# Editing a minibinder against an LprI-like protein

The target is a lysozyme inhibitor LprI-like N-terminal domain-containing protein from Enterobacterales: MVRYFLNCIFGAALSTFAINVYAELNSGSIVENKEVAACIAKGGDNDSECLSSVSKMTEAKLNTAYQDKLKEISNYDYSQWWMGEKRQREEMKDAFIRSQELWLKYRQDYCKAASAGAEGIDGYSAIALSCQINMAIRRRDEIRMVHPDLSEG

The starting minibinder has 94 residues: GIYFDENGNLQLDYDKDDYDDDDVIPTMFEVAAIFVADDGDPDEAEKYLDQLADIAEEARREGLISDEQFEEVEELLDEYSDEVEERRRRKRRR

Predicted complex (target, then binder):
Amino acid sequence: MVRYFLNCIFGAALSTFAINVYAELNSGSIVENKEVAACIAKGGDNDSECLSSVSKMTEAKLNTAYQDKLKEISNYDYSQWWMGEKRQREEMKDAFIRSQELWLKYRQDYCKAASAGAEGIDGYSAIALSCQINMAIRRRDEIRMVHPDLSEG
Amino acid sequence: GIYFDENGNLQLDYDKDDYDDDDVIPTMFEVAAIFVADDGDPDEAEKYLDQLADIAEEARREGLISDEQFEEVEELLDEYSDEVEERRRRKRRR
Repeated sequence: MVRYFLNCIFGAALSTFAINVYAELNSGSIVENKEVAACIAKGGDNDSECLSSVSKMTEAKLNTAYQDKLKEISNYDYSQWWMGEKRQREEMKDAFIRSQELWLKYRQDYCKAASAGAEGIDGYSAIALSCQINMAIRRRDEIRMVHPDLSEG
Repeated sequence: GIYFDENGNLQLDYDKDDYDDDDVIPTMFEVAAIFVADDGDPDEAEKYLDQLADIAEEARREGLISDEQFEEVEELLDEYSDEVEERRRRKRRR
């Protein structure tokens, strides 16, 4: 904790250390990811297994967020809606499902564009994977924002 | 590697024949710790760091990591737990 104490005392570096750590970790390029970078820095010849682990964990968290939201949409007591018609409920669920299908295609094309300049260079796979991971983390947050109860909070 | 099972809990899936380097498993713990500590919810991050600590103790008991490697992993997990706790305290002050 000495390094945090010193950083807190001396100016912008101290007062922003914890905030800037989170901002710097989250505000970088879409093709830079700290978990991928850690795999490369630590893994040496083992980086493919480390990268596979990060990818699997990322996709599992994304799928969990998606499935939990599907359950929320499916299990909500729609008598709380002013009209609550069956068609309106099914249209919400269908739109949410289709939004995820479209987003998966969007991520594929977006990351292909974002990593295009690195194609053919050593490290291309890490750059492309970093984009996939960063996009999935952002998508989890978007998924959590969808609620059949608009006052949810 | 380390992954989430169908219940959302962390697991270590290790096949000795797939790894040639003694540092593979400790590296997996470090990267998993970075991954879970970056979660926006400090309570969830702490839960997963606790799960990693339990998995590391089991890995040590099974001989998958040495006592020295376990101490390194434990120290790293403590550092991330301290960072998550600092984030929780700062969030409450706001």

The target site comprises helical stretches spanning K34 to C39 and E49 to K61, the K42 to N46 loop between them, and R140 from another helix. All structures and binding outcomes here are computed, and none is backed by experiment.

Each design edits the current lead, the best binder so far. That is initially the starting sequence, which cannot be placed reliably on the target.

## Design 1: A32V+E83L

Which word fits the predicted binding of A32V+E83L, stronger or weaker?

Prediction: Weaker. The edits add hydrophobic bulk to binder helix 1 and remove a charge from helix 3. Neither version docks convincingly, so contacts cannot explain the drop.

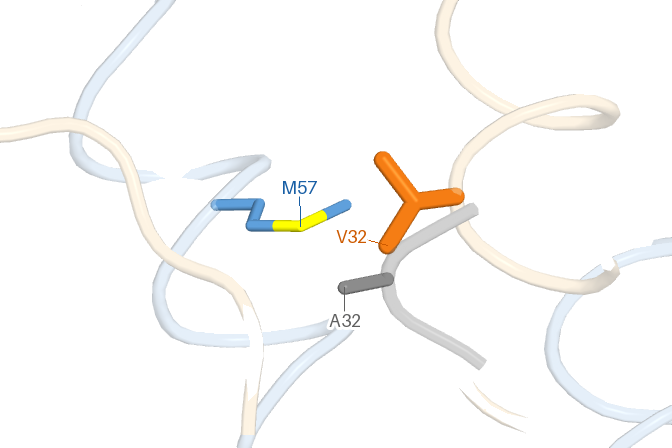
A32V near target M57, with the old side chain gray, the new one orange and target residues blue. The close-ups each come from a single predicted structure, whose polar contacts are dashed; some don't hold up in repeat predictions, and the text doesn't count them.

## Design 2: L10F+D38V

Is L10F+D38V predicted to strengthen or weaken binding?

Prediction: Weaken it. Binder strand 2 gains an aromatic ring, and helix 1 trades an acid for valine. The binder's placement remains uncertain, as does the cause.

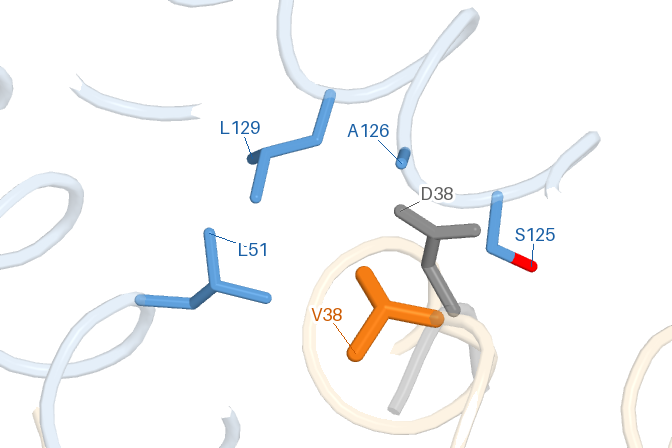
D38V in superposition, with target L51, S125, A126 and L129.

## Design 3: D38W+R87V

Is D38W+R87V a good or bad idea for binding?

Prediction: Bad; modelled binding drops. Hydrophobic side chains replace charges in binder helices 1 and 3, without producing a dependable interface to interpret.

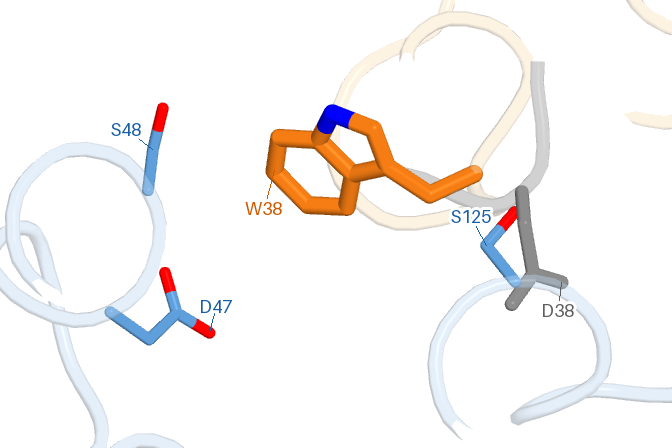
D38W in superposition, with target D47, S48 and S125.

## Design 4: I34K+R90F

True or false: would I34K+R90F cost some binding?

Prediction: True, computed binding falls. Binder helix 1 gains a positive charge and helix 3 loses one, again with no trustworthy contacts. The starting sequence remains the current lead.

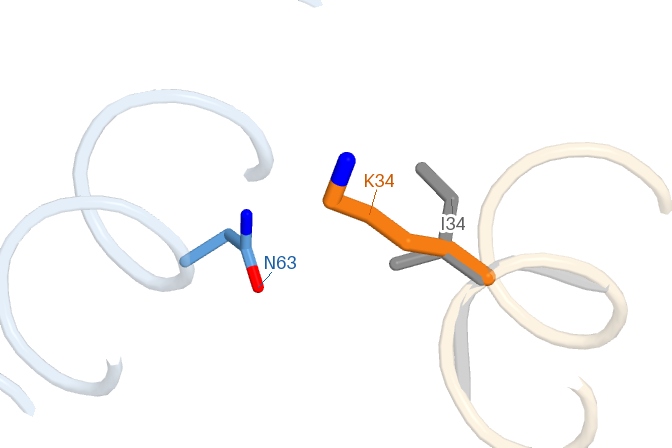
I34K in superposition, with target N63.

## Design 5: V24S+I34L

Is the expected effect of V24S+I34L on affinity positive, negative or null?

Prediction: Positive. A defined interface appears, with binder S24 against target N46 and binder L34 against target K34 and E35. Serine plausibly suits the polar loop, while leucine favors a helix and can cover the carbon stems of charged side chains. Either edit could be responsible, and both carry forward.

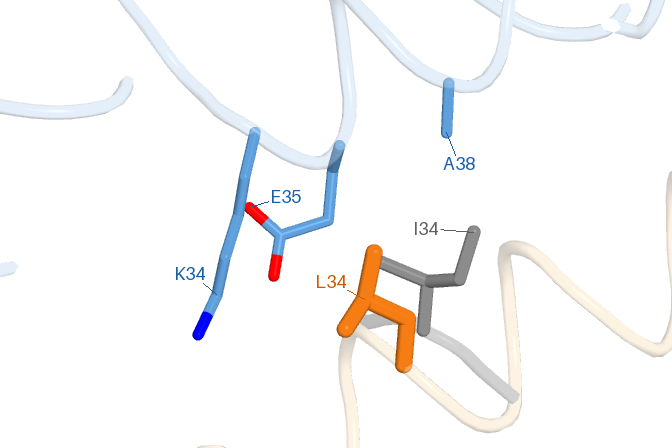
I34L beside target K34, E35 and A38.

## Design 6: Q11R+M28Y+E58D+R87S

Could Q11R+M28Y+E58D+R87S cost the binder some of its grip?

Prediction: No, the modelled grip tightens. Binder M28 rests on target E49, whereas Y28 covers C50 as well. The broader ring is a likely contributor, since the other edited positions make no lasting target contact, but it is not tested alone. All four edits join the current lead.

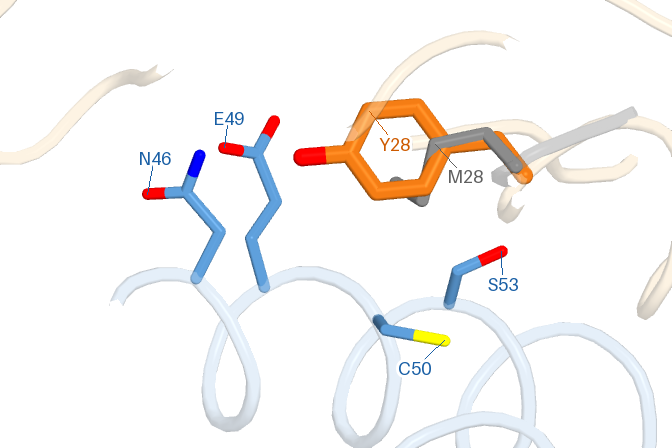
M28Y beside target N46, E49, C50 and S53.

## Design 7: D13Y+Y28Q

Is predicted binding stronger or weaker with D13Y+Y28Q?

Prediction: Neither; about equal. Binder position 13 only grazes target E49 in either form. Binder Q28 also just brushes E49, giving up the ring's packing on E49 and C50. Meanwhile binder Y3 settles against target S53 and K56, which may compensate. Neither edit is kept.

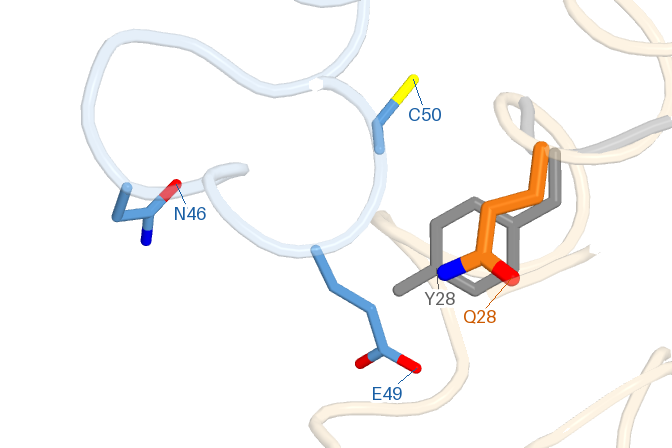
Y28Q beside target N46, E49 and C50.

## Design 8: P26A+I55L

Is P26A+I55L expected to strengthen or weaken binding?

Prediction: Strengthen it greatly. Neither position holds a target contact before or after. Elsewhere, binder D20 gains a hydrogen bond to target N46, and binder D21 moves against target D45 despite their like charges.

Proline lacks a backbone amide hydrogen and can distort helices, so replacing it may help binder helix 1 position the preceding loop. I55L in helix 2 could also adjust the fold. Both edits enter the current lead.

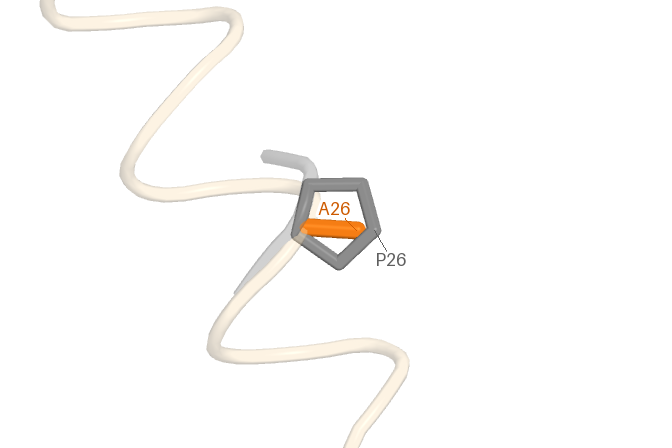
P26A, with no target residue close enough to draw.

## Design 9: L10Q+L34D+F35W+D39F

For binding, is L10Q+L34D+F35W+D39F a good idea or a bad one?

Prediction: Bad; computed binding drops sharply, and reliable docking is lost. In the current lead, binder L34 covers target K34 and E35, binder F35 lies across target E35, M57, T58 and K61, and binder D39 forms salt bridges with target K61 and R140. Binder L10 merely skims target M57.

An acid at 34 may repel target E35, tryptophan may fit poorly, and phenylalanine cannot form salt bridges. The edits are discarded.

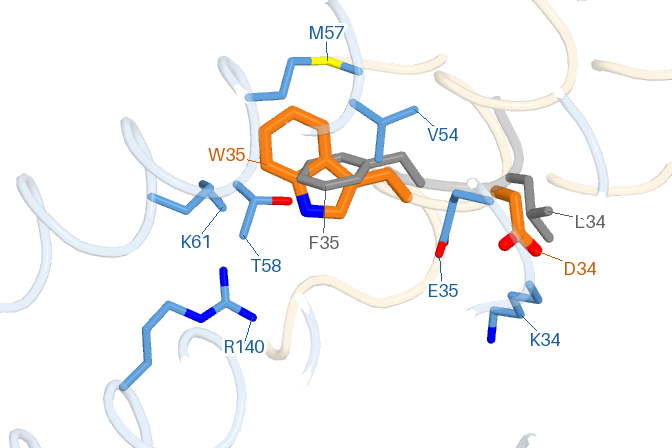
F35W+L34D in superposition, with target K34, E35, M57, T58, K61 and R140.

## Design 10: Y3F+S24V+K47Y+L52I

Y3F+S24V+K47Y+L52I costs binding: true or false?

Prediction: True, much of the predicted binding is lost. In the current lead, binder Y3 hydrogen-bonds to target E49 and leans on S53 and K56; F3 only grazes target M57. Binder S24 bonds to the backbone of target D45 and N46, whereas V24 simply rests against N46.

Binder D21 also leaves target D45, and binder T27 loses its bond to the target G43 backbone. The missing hydroxyls are plausible causes, although positions 47 and 52, off the interface, could act through the fold.

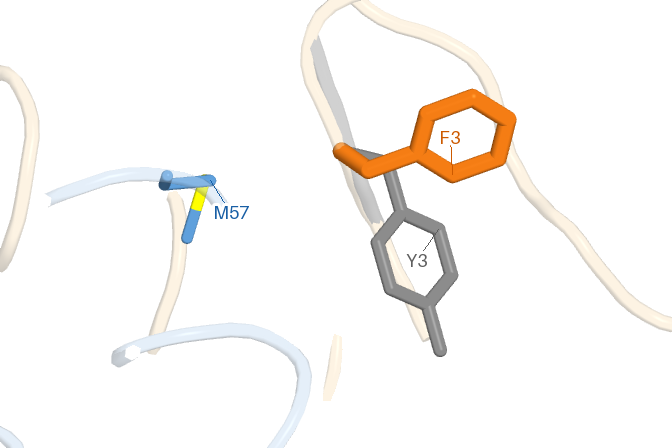
Y3F in superposition, with target M57.

## Design 11: F4K+F35S

Does F4K+F35S have a positive, negative or null effect on predicted affinity?

Prediction: Strongly negative, with no dependable placement. Binder F4 and F35 both lie against target M57 and K61 in the current lead. Removing the rings probably dismantles a shared hydrophobic patch, and the new lysine may repel K61.

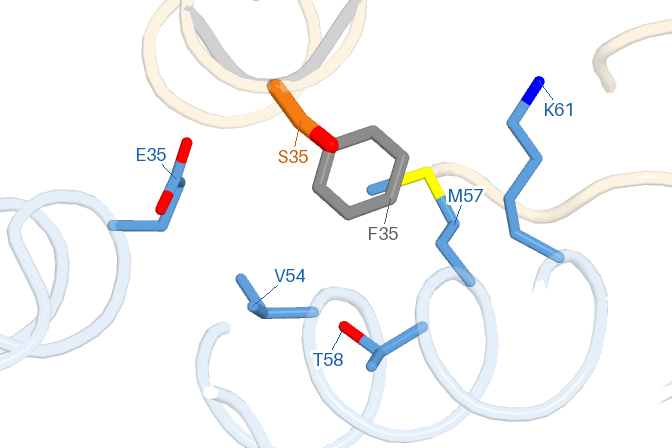
F35S in superposition, with target E35, V54, M57, T58 and K61.

## Design 12: Y19S+D23L+V31Y+E44L

Could Y19S+D23L+V31Y+E44L loosen the binder's grip?

Prediction: Yes, the modelled grip loosens greatly, and docking becomes uncertain. Binder V31 nestles among target E35, A38, C39 and C50, where tyrosine may be too large. E44L removes a salt bridge to target K61. Binder Y19 bonds to target N46 through its own backbone, and binder D23 hardly reaches target G43 and G44, so those edits are harder to interpret.

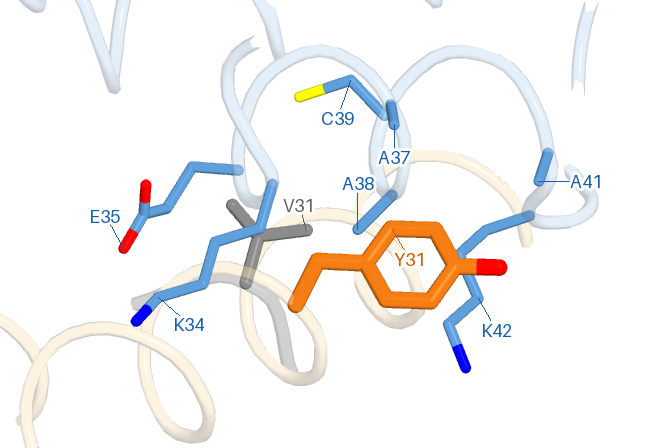
V31Y in superposition, with target E35, A38, C39 and K42.

## Design 13: Y28K+D39W

Stronger or weaker: which describes the computed binding of Y28K+D39W?

Prediction: Far weaker, with no convincing complex. In the current lead, binder Y28 hydrogen-bonds to target N46 while covering E49 and C50, a combination lysine is unlikely to reproduce. Tryptophan removes the charge that pairs binder D39 with target K61 and R140. Either loss could dominate.

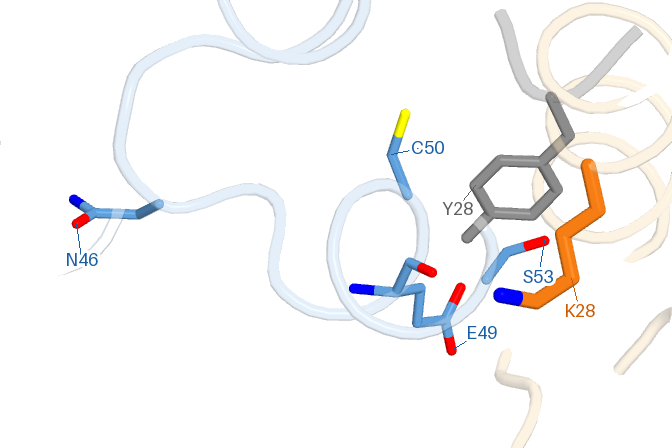
Y28K with target N46, E49, C50 and S53.

## Design 14: G1I+Y28L+A32R+F35Q

Is G1I+Y28L+A32R+F35Q predicted to strengthen or weaken binding?

Prediction: Weaken it severely, leaving the binder without a clear placement. The interface rings of binder Y28 and F35 both disappear. Arginine may crowd the spot where binder A32 brushes target M57, and isoleucine may disturb binder G1's backbone bond to target E49. Their separate effects are unresolved.

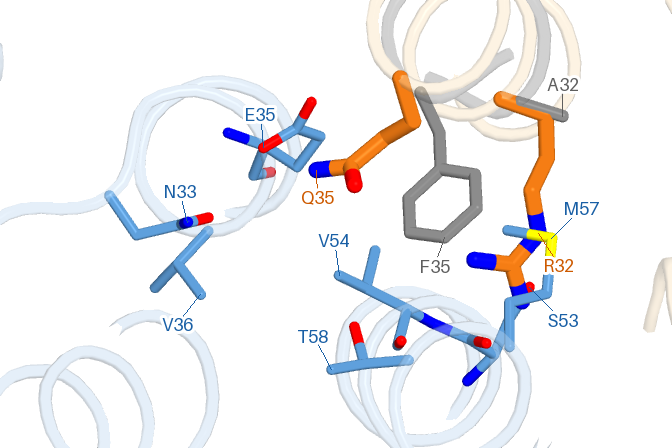
F35Q+A32R in superposition, with target E35, S53, V54, M57 and T58.

## Design 15: Y3N+S24T

Good idea or bad idea for binding: Y3N+S24T?

Prediction: Bad; expected affinity falls steeply. Binder N3 lacks tyrosine's bond to target E49 and only skims S53, K56 and M57. Binder T24 touches target N46 but loses serine's bonds to the loop backbone. Binder D21 and T27 also lose their respective links to target D45 and G43.

Threonine retains a hydroxyl, so its extra methyl may spoil the fit, or Y3N may shift the binder.

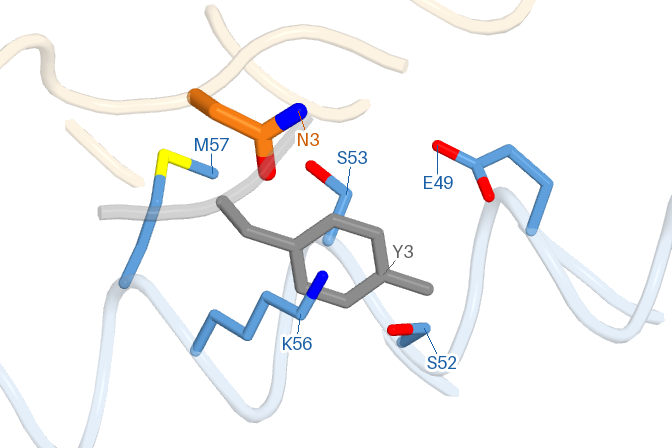
Y3N with target E49, S52, S53, K56 and M57.

## Design 16: G1D+Y28L

Is it true or false that G1D+Y28L sacrifices binding?

Prediction: True, and the computed loss is large. Binder D1 keeps the backbone bond to target E49 and adds a hydrogen bond to S52 and a salt bridge to K56, but brings like charge near E49. Binder L28 still covers target E49 and C50, without bonding to N46.

Binder S24 loses its bonds to the target loop, binder T27 switches from target G43 to K42, and binder A32 meets target M57. The new contacts apparently cannot offset the disturbed loop bonds and possible repulsion.

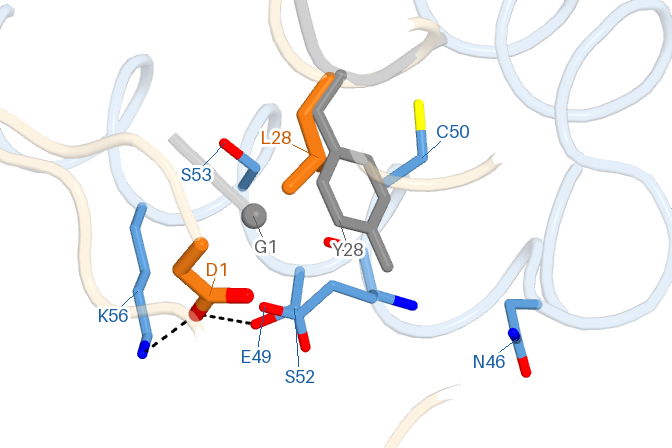
G1D+Y28L with target N46, E49, C50, S52, S53 and K56.

## Design 17: D21E+T27F+E30L+V31T

Is the modelled effect of D21E+T27F+E30L+V31T on affinity positive, negative or null?

Prediction: Strongly negative, and no reliable complex remains. T27F removes the hydroxyl available to the target G43 backbone, and E30L removes a salt bridge to target K42. V31T puts a polar group near target A38, C39 and C50, while D21E lengthens a side chain bonded to the target D45 backbone. Any of these could contribute.

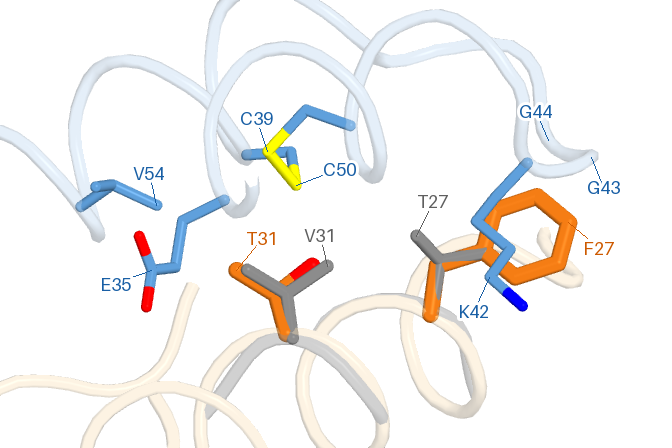
V31T+T27F in superposition, with target E35, C39, K42, G43 and C50.

## Design 18: Y3F+L10V+D20E+D21E

Could Y3F+L10V+D20E+D21E cost some grip on the target?

Prediction: Yes, the predicted grip is much looser. Binder F3 stays against target S53 and K56 but loses the bond to E49, and binder V10 no longer reaches target M57. Binder E20 loses the bond to target N46, while binder E21 retains only an unfavorable closeness to target D45.

Binder S24 and Y28 find new bonds to target N46 and E49, respectively, but S24 and T27 release the target loop's backbone. The longer acids may fit poorly despite their unchanged charge.

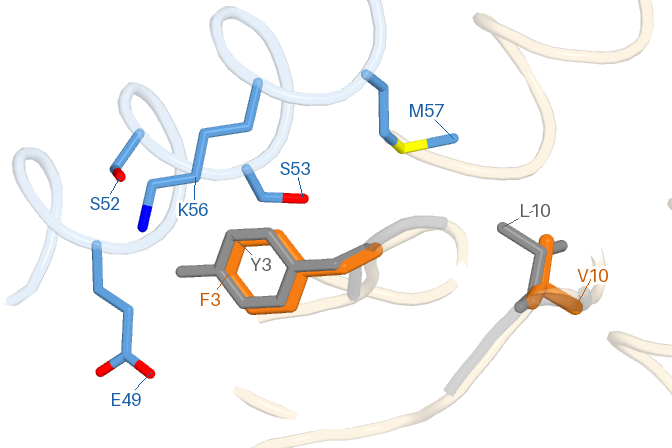
Y3F+L10V with target E49, S52, S53, K56 and M57.

## The resulting binder

Design 8 is the best overall, with far better predicted binding than the start and a confidently modelled interface. It carries Q11R+V24S+P26A+M28Y+I34L+I55L+E58D+R87S.

Its sequence is: GIYFDENGNLRLDYDKDDYDDDDSIATYFEVAALFVADDGDPDEAEKYLDQLADLAEDARREGLISDEQFEEVEELLDEYSDEVEESRRRKRRR

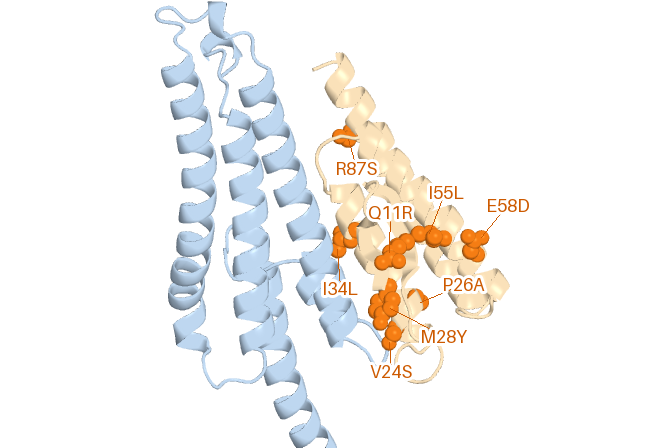
The whole complex, with the target pale blue, the binder pale orange and side chains that differ from the start as orange spheres.

## What this target wants

The predictions favor a binder helix that packs along the site: compact V31 against target A38, C39 and C50, L34 over target K34 and E35, and aromatic F35 joining binder F4 on target M57 and K61. Binder Y3 and Y28 combine ring packing with hydrogen bonds, although glutamine at 28 is tolerated in one earlier design. Because edits come in groups, these individual preferences are inferences.

At the target's G43 to N46 loop, the predictions favor short polar side chains: binder D20, D21, S24 and T27. Every much weaker variant that still docks loses the bonds from S24 to the target D45 and N46 backbone and from T27 to target G43. Acids complete the interface, pairing binder E30 with target K42, D38 with target K34, D39 with target K61 and R140, and E44 with target K61.

Positions without target contacts also matter, with binder A26 and L55 favored together over proline and isoleucine. The predictions argue against enlarging the loop-binding residues, crowding position 31, stripping the aromatic patch or replacing salt-bridging acids with hydrophobic side chains.